# Mutating a minibinder against a Brevibacillus DUF600 protein

The target is a DUF600 family protein from Brevibacillus, or possibly one domain of it: MNIWEALSNLQKHQMLEGIAKDNEYVQEVYIRWFNGNLYYCEYDGFPTEKFDADIQTLKLYDWSYINLPEYTYVYFKQAYDWLNFGGEIELEIDDKIVAFNSKNLDEKLTWRKIFEGEWRIKN

The starting design is a 64-residue minibinder: RSRYDFDPAQERRVMELLRRAARLTDSKEDFEVRAEAFDVALRAAGGSLARAKELIEDVLEELA

The predicted pose of the binder on its target:
């Protein structure tokens, strides 16, 4: 499908996969919702850059929908931004999982948890 | 421990944030200031988590 149709129907649990029409060596492009904005992302949903709306370049791709995984692993800042936007996040450290939301911020943070923990957002 | 060379202005910004965090008692504000300090440190480190961690650790030792 074209980029306009693809963007118009993109749901929050999905991302777009763009495959170049005429060049198998051009890397795939992924687009998702993140914190109420469109972002370029990696294949697992990690948001990289805010979408810049370069439509002429994006017309060179065929677009399809793929489901986001239940969780996307991110750095602490992206996890905080998602939480601050009203999303749910989890910290995995020492074989334990701690969930956070807007009503549950009582977990004591350490810099070890921030840097050594695995942070993920619930898509 | 290893130390990375960092831009002095970004290092001072991290130091300011960590000093502020040391005075905070509200968990939401602490979370917010740590997120900002992490973001500044990561940008100063060129996106390297290992270098960003070294910056934070160096500043914490200096403040101790």
């Amino acid at each position: 499908m074209n980029i306009w149709e693809a963007l118009s129907n993109l749901q929050k649990h999905q991302m777009l996969e763009g495959i170049a029409k005429d060049n198998e060596y051009v890397q795939e492009v992924y687009i998702r919702w993140f914190n109420g904005n469109l972002y370029y992302c990696e294949y697992d949903g990690f948001p990289t850059e805010k979408f810049d709306a370069d439509i002429q370049t994006l017309k060179l791709y065929d677009w399809s929908y793929i489901n986001l995984p239940e969780y996307t692993y991110v750095y602490f800042k992206q996890a905080y931004d998602w939480l601050n936007f009203g999303g749910e996040i989890e910290l995995e450290i020492d074989d334990k999982i701690v969930a956070f939301n807007s009503k549950n911020l009582d977990e004591k943070l350490t810099w070890r948890k921030i840097f050594e923990g695995e942070w993920r957002i619930k898509n | 421990r290893s130390r990375y060379d960092f831009d002095p202005a970004q290092e001072r910004r991290v130091m300011e944030l960590l000093r502020r965090a040391a005075r905070l008692t509200d968990s939401k504000e602490d979370f917010e200031v740590r997120a900002e300090a992490f973001d500044v440190a990561l940008r100063a480190a060129g996106g390297s988590l290992a270098r960003a961690k070294e910056l934070i650790e160096d500043v914490l030792e200096e403040l101790a």

The site is rich in aromatic and other hydrophobic residues. The target's helices supply Phe76, Tyr80, Leu83, Trp111, Ile114 and Phe115, along with the charged Lys77 and Glu116, while its loops add Tyr75, Leu105 and Leu109. The binder meets them mostly through helices 2 and 3.

All structures and binding outcomes here are computed, not measured. Each trial mutates the current lead, meaning the best design so far, and is compared with it.

## Trial 1: Ala52Trp

Ala52, on the binder's helix 3, rests against the target's Phe115. With Ala52Trp, predicted binding comes out far weaker than for the starting design. No reliable bound pose emerges, probably because a bulky indole cannot fit where a methyl group sat.

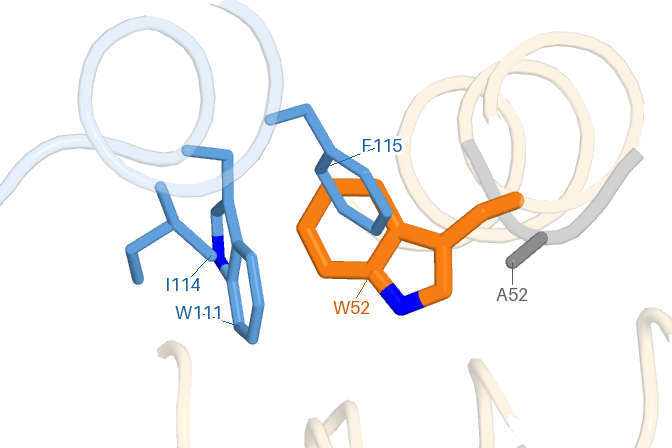
Ala52Trp overlaid on the earlier pose near the target's Trp111, Ile114 and Phe115, with the old side chain gray, the new one orange and target residues blue. These views use one predicted model apiece and draw its polar contacts as dashes; a bond that most other predictions lack is treated as absent in the text.

## Trial 2: Asp39Tyr

The binder's Asp39, on helix 2, touches the target's Lys77. The predicted verdict on Asp39Tyr is much worse binding. The complex is too uncertain to read, but trading a small acid for a large neutral ring may forfeit an attraction to the lysine.

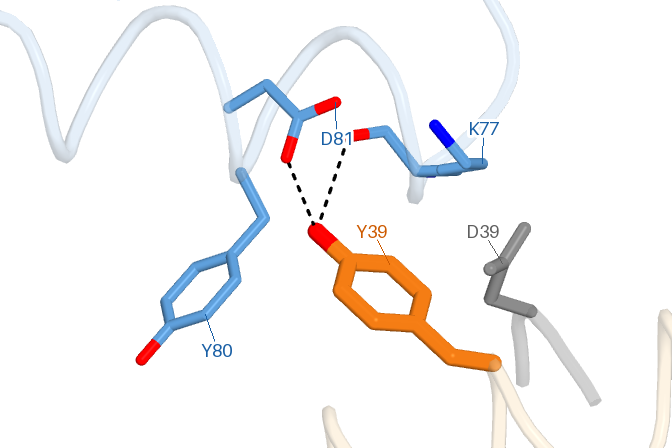
Asp39Tyr with the target's Lys77, Tyr80 and Asp81.

## Trial 3: Arg34Glu

Arg34, on helix 2, lies against the target's Leu109, Trp111 and Ile114. The Arg34Glu variant looks like a far worse binder in the model, with no dependable pose. Arginine's long stem can cover hydrophobic groups, whereas the shorter glutamate would probably press a charge against them.

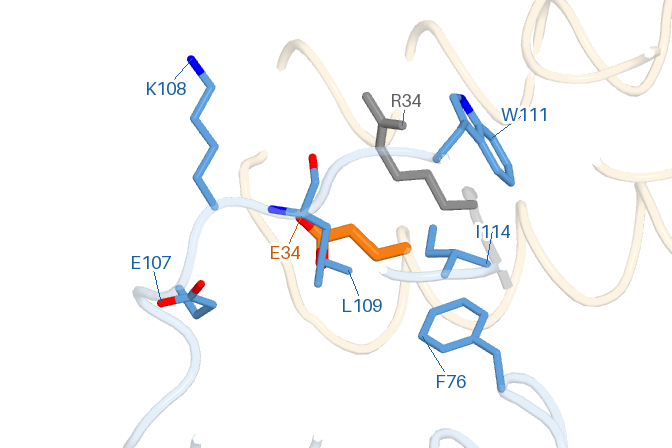
Arg34Glu overlaid on the earlier pose, near the target's Leu109, Trp111 and Ile114.

## Trial 4: Lys28Arg

Lys28, early in helix 2, contacts the target's Leu105. After Lys28Arg, predicted affinity is higher, and this variant becomes the current lead. Arginine touches the same leucine, so the contacts do not explain the gain, though it keeps the positive charge and offers more hydrogen-bond donors.

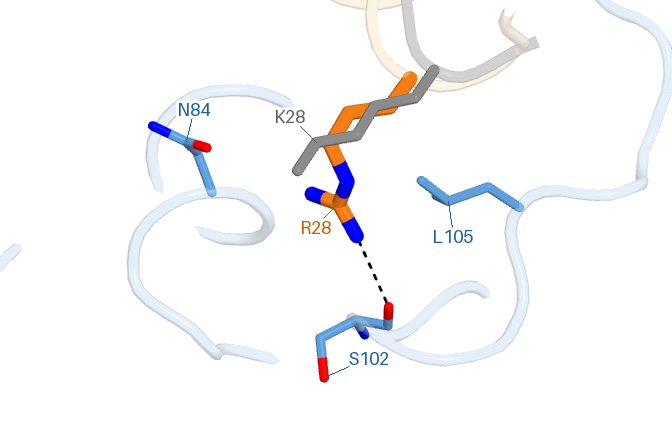
Lys28Arg with the target's Asn84, Ser102 and Leu105.

## Trial 5: Ala35Glu

Ala35, midway along helix 2, nestles against the target's Phe76 and Tyr80. With Ala35Glu, computed binding is far weaker than for the current lead. No convincing pose forms, and the likely trouble is a larger, charged group wedged against two rings.

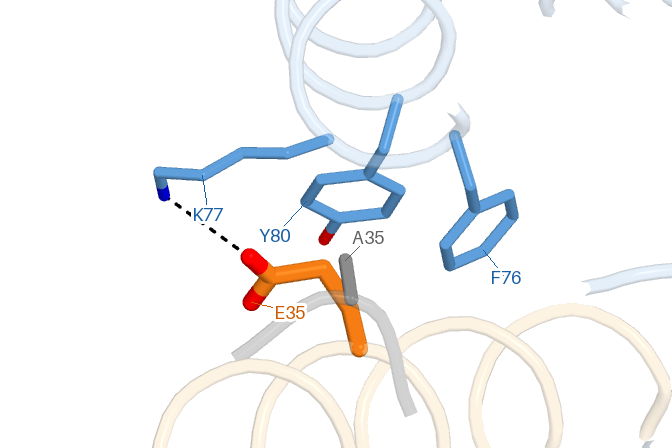
Ala35Glu with the target's Phe76, Lys77 and Tyr80.

## Trial 6: Ala35Met

The same alanine, beside the target's Phe76 and Tyr80, now becomes methionine. Predicted binding worsens sharply, again without a trustworthy pose. Since a hydrophobic replacement fares badly too, limited room is the simplest explanation for both results.

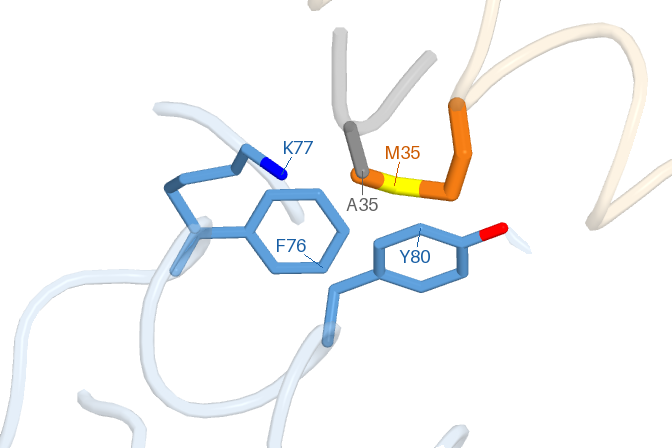
Ala35Met with the target's Phe76, Lys77 and Tyr80.

## Trial 7: Asp39Ala and Lys53Gln

Asp39 touches the target's Lys77, while Lys53, on helix 3, lies on Phe115 and forms a salt bridge with Glu116. The double variant looks like a much poorer binder, and the model cannot place it with confidence. Each mutation removes a charge facing an opposite one, so either or both could be responsible.

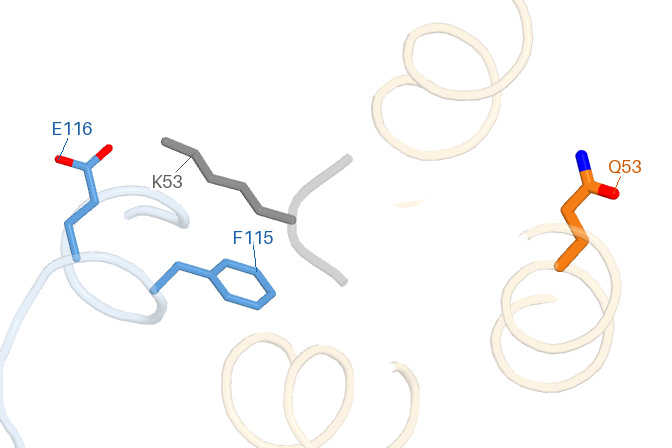
Lys53Gln overlaid on the earlier pose, with the target's Phe115 and Glu116.

## Trial 8: Lys53Phe

Here Lys53 changes alone, starting from the same contacts with the target's Phe115 and Glu116. After Lys53Phe, expected affinity is far lower, and the pose is unresolved. A ring might suit Phe115, but it cannot form the salt bridge, which suggests that charge matters here.

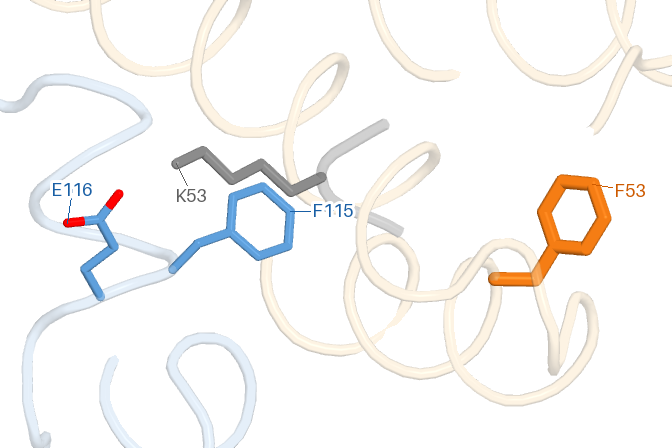
Lys53Phe overlaid on the earlier pose, with the target's Phe115 and Glu116.

## Trial 9: Lys53Arg

Lys53, still paired with the target's Glu116 and resting on Phe115, becomes arginine. Predicted binding comes out stronger, so Arg53 joins Arg28 in the current lead. It keeps both interactions and also packs against Glu116, perhaps because its broad guanidinium group meets the acid more fully.

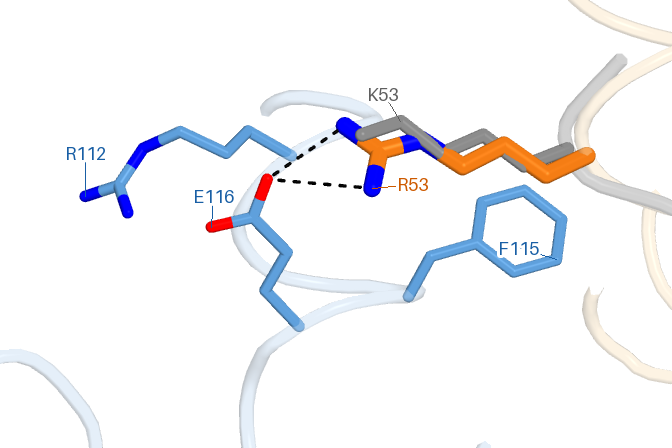
Lys53Arg with the target's Arg112, Phe115 and Glu116.

## Trial 10: Phe38Asn and Arg53Glu

Phe38, on helix 2, sits among the target's Tyr75, Phe76, Lys77, Ile114 and Phe115, and Arg53 pairs with Glu116. The computed verdict on the two mutations is much worse binding, with no credible pose. Lost hydrophobic packing and repulsion from Glu116 are both plausible causes that this trial cannot separate.

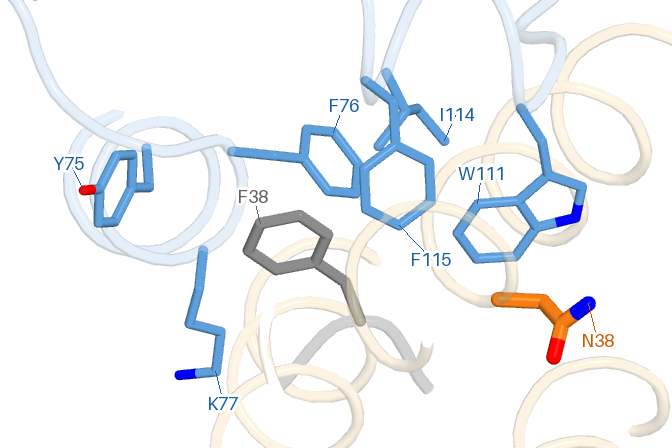
Phe38Asn overlaid on the earlier pose, among the target's Tyr75, Phe76, Ile114 and Phe115.

## Trial 11: Arg53Thr

Arg53 spans the target's Phe115 and Glu116. The Arg53Thr variant is predicted to be a far worse binder, and its placement is uncertain. Short, neutral threonine probably lacks both the reach and the charge that lysine and arginine share.

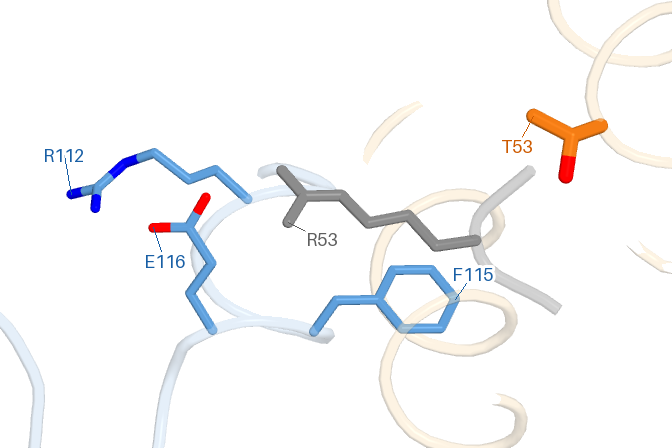
Arg53Thr overlaid on the earlier pose, with the target's Arg112, Phe115 and Glu116.

## Trial 12: Glu32Gly

Glu32, on helix 2, leans on the target's Tyr80. After Glu32Gly, predicted affinity is about the same, and the current lead keeps its glutamate. Glycine only grazes the tyrosine, so this side-chain contact seems to contribute little.

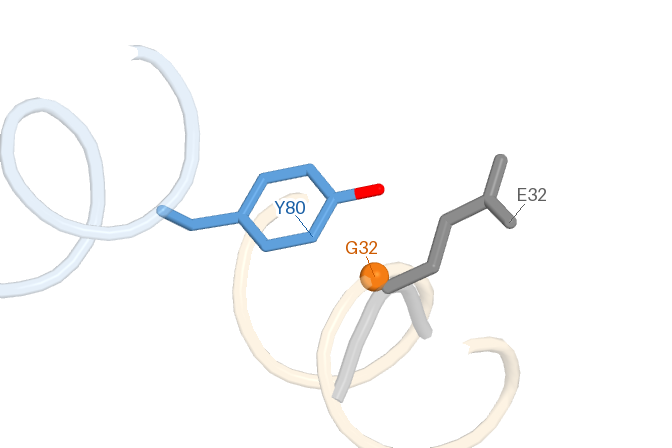
Glu32Gly with the target's Tyr80.

## Trial 13: Ser27Val and Asp39Thr

On helix 2, Ser27 touches the target's Leu105 and Asp39 touches Lys77. With both mutations, modelled binding comes out far weaker.

Val27 reaches the target's loop from Leu105 through Lys108, and the binder's Leu24 and Arg28 gain hydrogen bonds to Lys108 and Ser102, respectively. However, Thr39 scarcely meets Lys77, and the binder's Arg34 loses a contact with Phe76. The missing acid may outweigh the additions, although neither mutation is isolated.

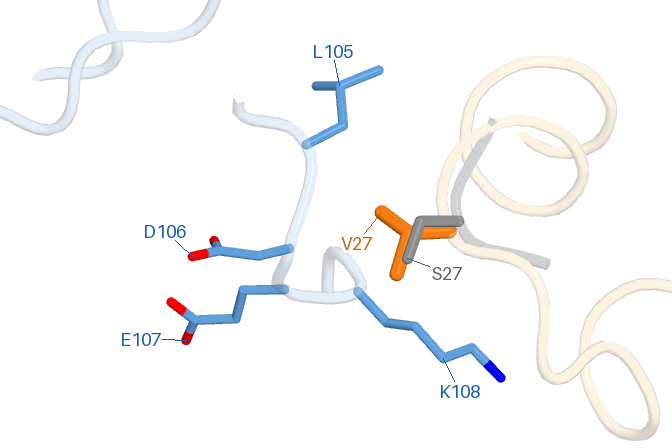
Ser27Val with the target's Leu105, Asp106, Glu107 and Lys108.

## Trial 14: Arg28Glu and Asp39Glu

Arg28 rests on the target's Leu105, and Asp39 on Lys77. Predicted binding is much worse for this pair, leaving no reliable pose. The charge reversal at 28, the longer acid at 39, or both could be to blame.

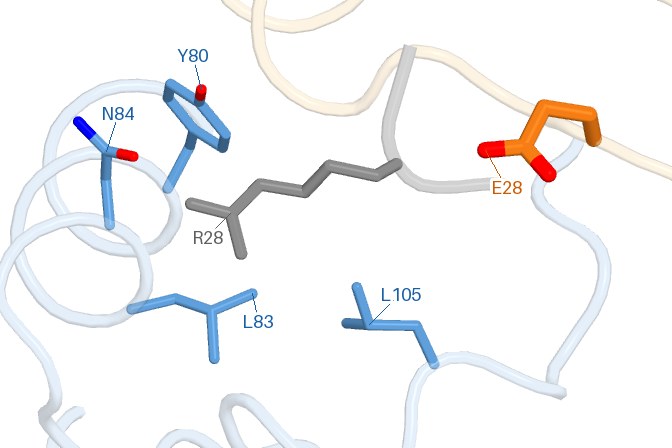
Arg28Glu overlaid on the earlier pose, with the target's Tyr80, Leu83, Asn84 and Leu105.

## Trial 15: Ala37Val and Ala52Phe

Ala37, on helix 2, touches the target's Trp111, while Ala52 touches Phe115. In the model, this variant looks like a far worse binder and has no settled pose. Crowding is likely, though the effect of enlarging Ala37 alone remains unknown.

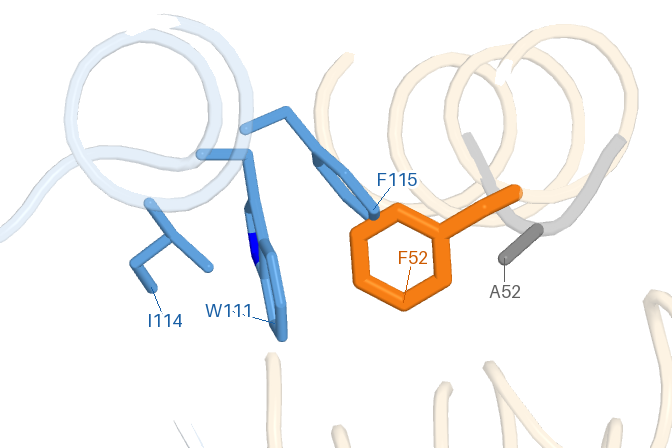
Ala52Phe overlaid on the earlier pose, near the target's Trp111, Ile114 and Phe115.

## Trial 16: Phe38Val

Phe38 fills the space bordered by the target's Tyr75, Phe76, Lys77, Ile114 and Phe115. After Phe38Val, computed affinity is far lower, and the pose becomes doubtful. Valine is still hydrophobic, so the position probably also needs the ring's size and shape.

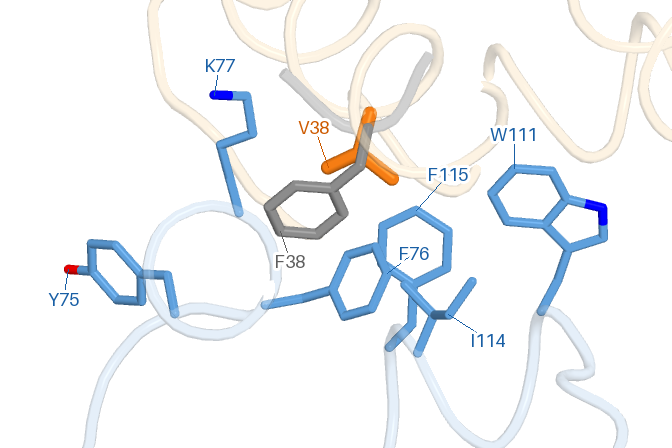
Phe38Val among the target's Tyr75, Phe76, Ile114 and Phe115.

## Trial 17: Ser27Arg and Phe31Trp

Ser27 touches the target's Leu105. One turn along helix 2, Phe31 occupies a pocket of Phe76, Tyr80, Leu83, Phe100, Leu105, Leu109 and Trp119. With the two mutations, predicted binding comes out stronger, and both enter the current lead.

Trp31 keeps those pocket contacts and adds Ile89. Arg27 trades Leu105 for Asp106 and Lys108, hydrogen bonding to the Asp106 backbone, while the binder's Arg34 loses touch with Phe76. A fuller pocket, a better grip on the loop, or both may explain the gain.

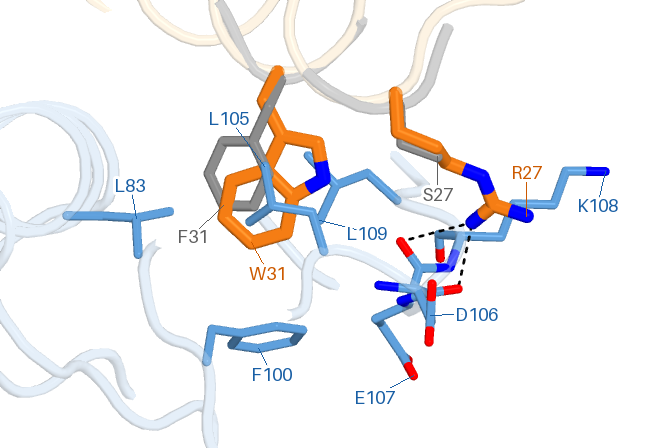
Phe31Trp and Ser27Arg with the target's Leu83, Phe100 and loop residues Leu105 through Leu109.

## Trial 18: Asp39Asn

Asp39, next to the target's Lys77, becomes an amide of similar size. The predicted verdict is much worse binding.

Asn39 still touches Lys77, and the binder's Ala35 now does too. But the binder's Arg27, Arg34 and Ala37 lose their contacts with Lys108, Leu109 and Trp111, respectively. Because the shape hardly changes, the lost negative charge is the likeliest cause.

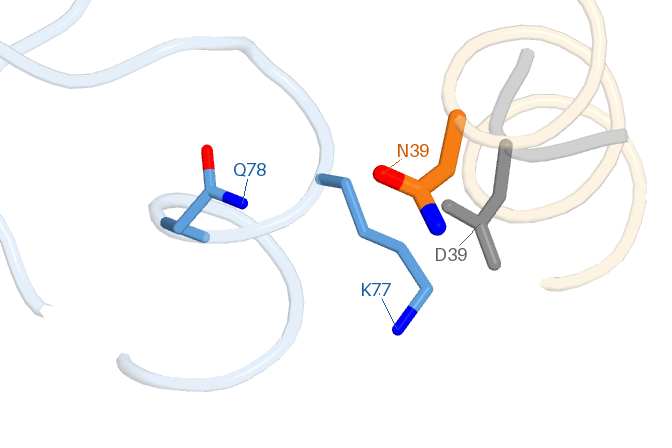
Asp39Asn with the target's Lys77 and Gln78.

## Trial 19: Ala52Leu

Ala52 sits against the target's Phe115. The Ala52Leu variant looks like a far worse binder in the prediction. Leucine keeps that contact, but the binder's Leu49 loses Phe115 and Arg53 no longer packs against Glu116. The added bulk seems to prop helix 3 away from the target.

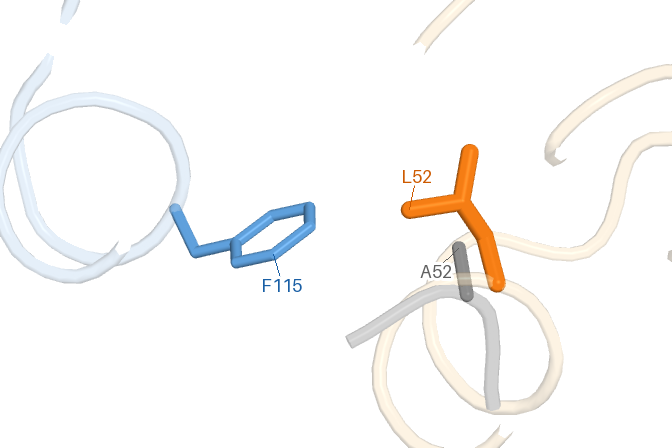
Ala52Leu with the target's Phe115.

## The resulting design

The best design comes from trial 17 and carries Ser27Arg, Lys28Arg, Phe31Trp and Lys53Arg: RSRYDFDPAQERRVMELLRRAARLTDRREDWEVRAEAFDVALRAAGGSLARARELIEDVLEELA

It is predicted to bind far better than the starting design, with a confidently modelled interface in which the binder's Arg28 also hydrogen bonds to the target's Asn84.

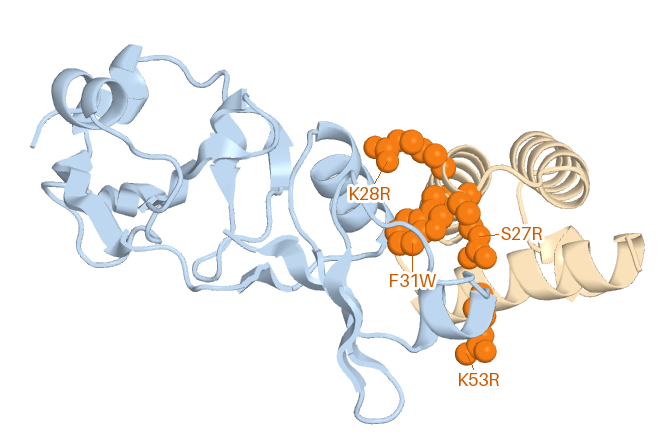
The final complex, with the target pale blue, the binder pale orange and the side chains that differ from the start as orange spheres.

## What this target wants

The predictions favor large aromatics at two binder positions: 31, in the pocket around the target's Phe100, and 38, between Phe76 and Phe115. The binder's Arg34 covers the target's Leu109, Trp111 and Ile114. Its Leu18, Leu42, Leu49, Ile56 and Leu60, all untested, complete the hydrophobic face.

Around that core, the predictions favor arginine at 53 for the target's Glu116, aspartate at 39 beside Lys77, and arginine at 28 near Asn84 and Leu105. Arg27 and Trp31 are supported only as a pair, and position 32 tolerates losing its side chain.

The changes they disfavor are enlarging the alanines at 35 and 52, shrinking Phe38, putting glutamate at 34, and removing the charge at 39 or 53.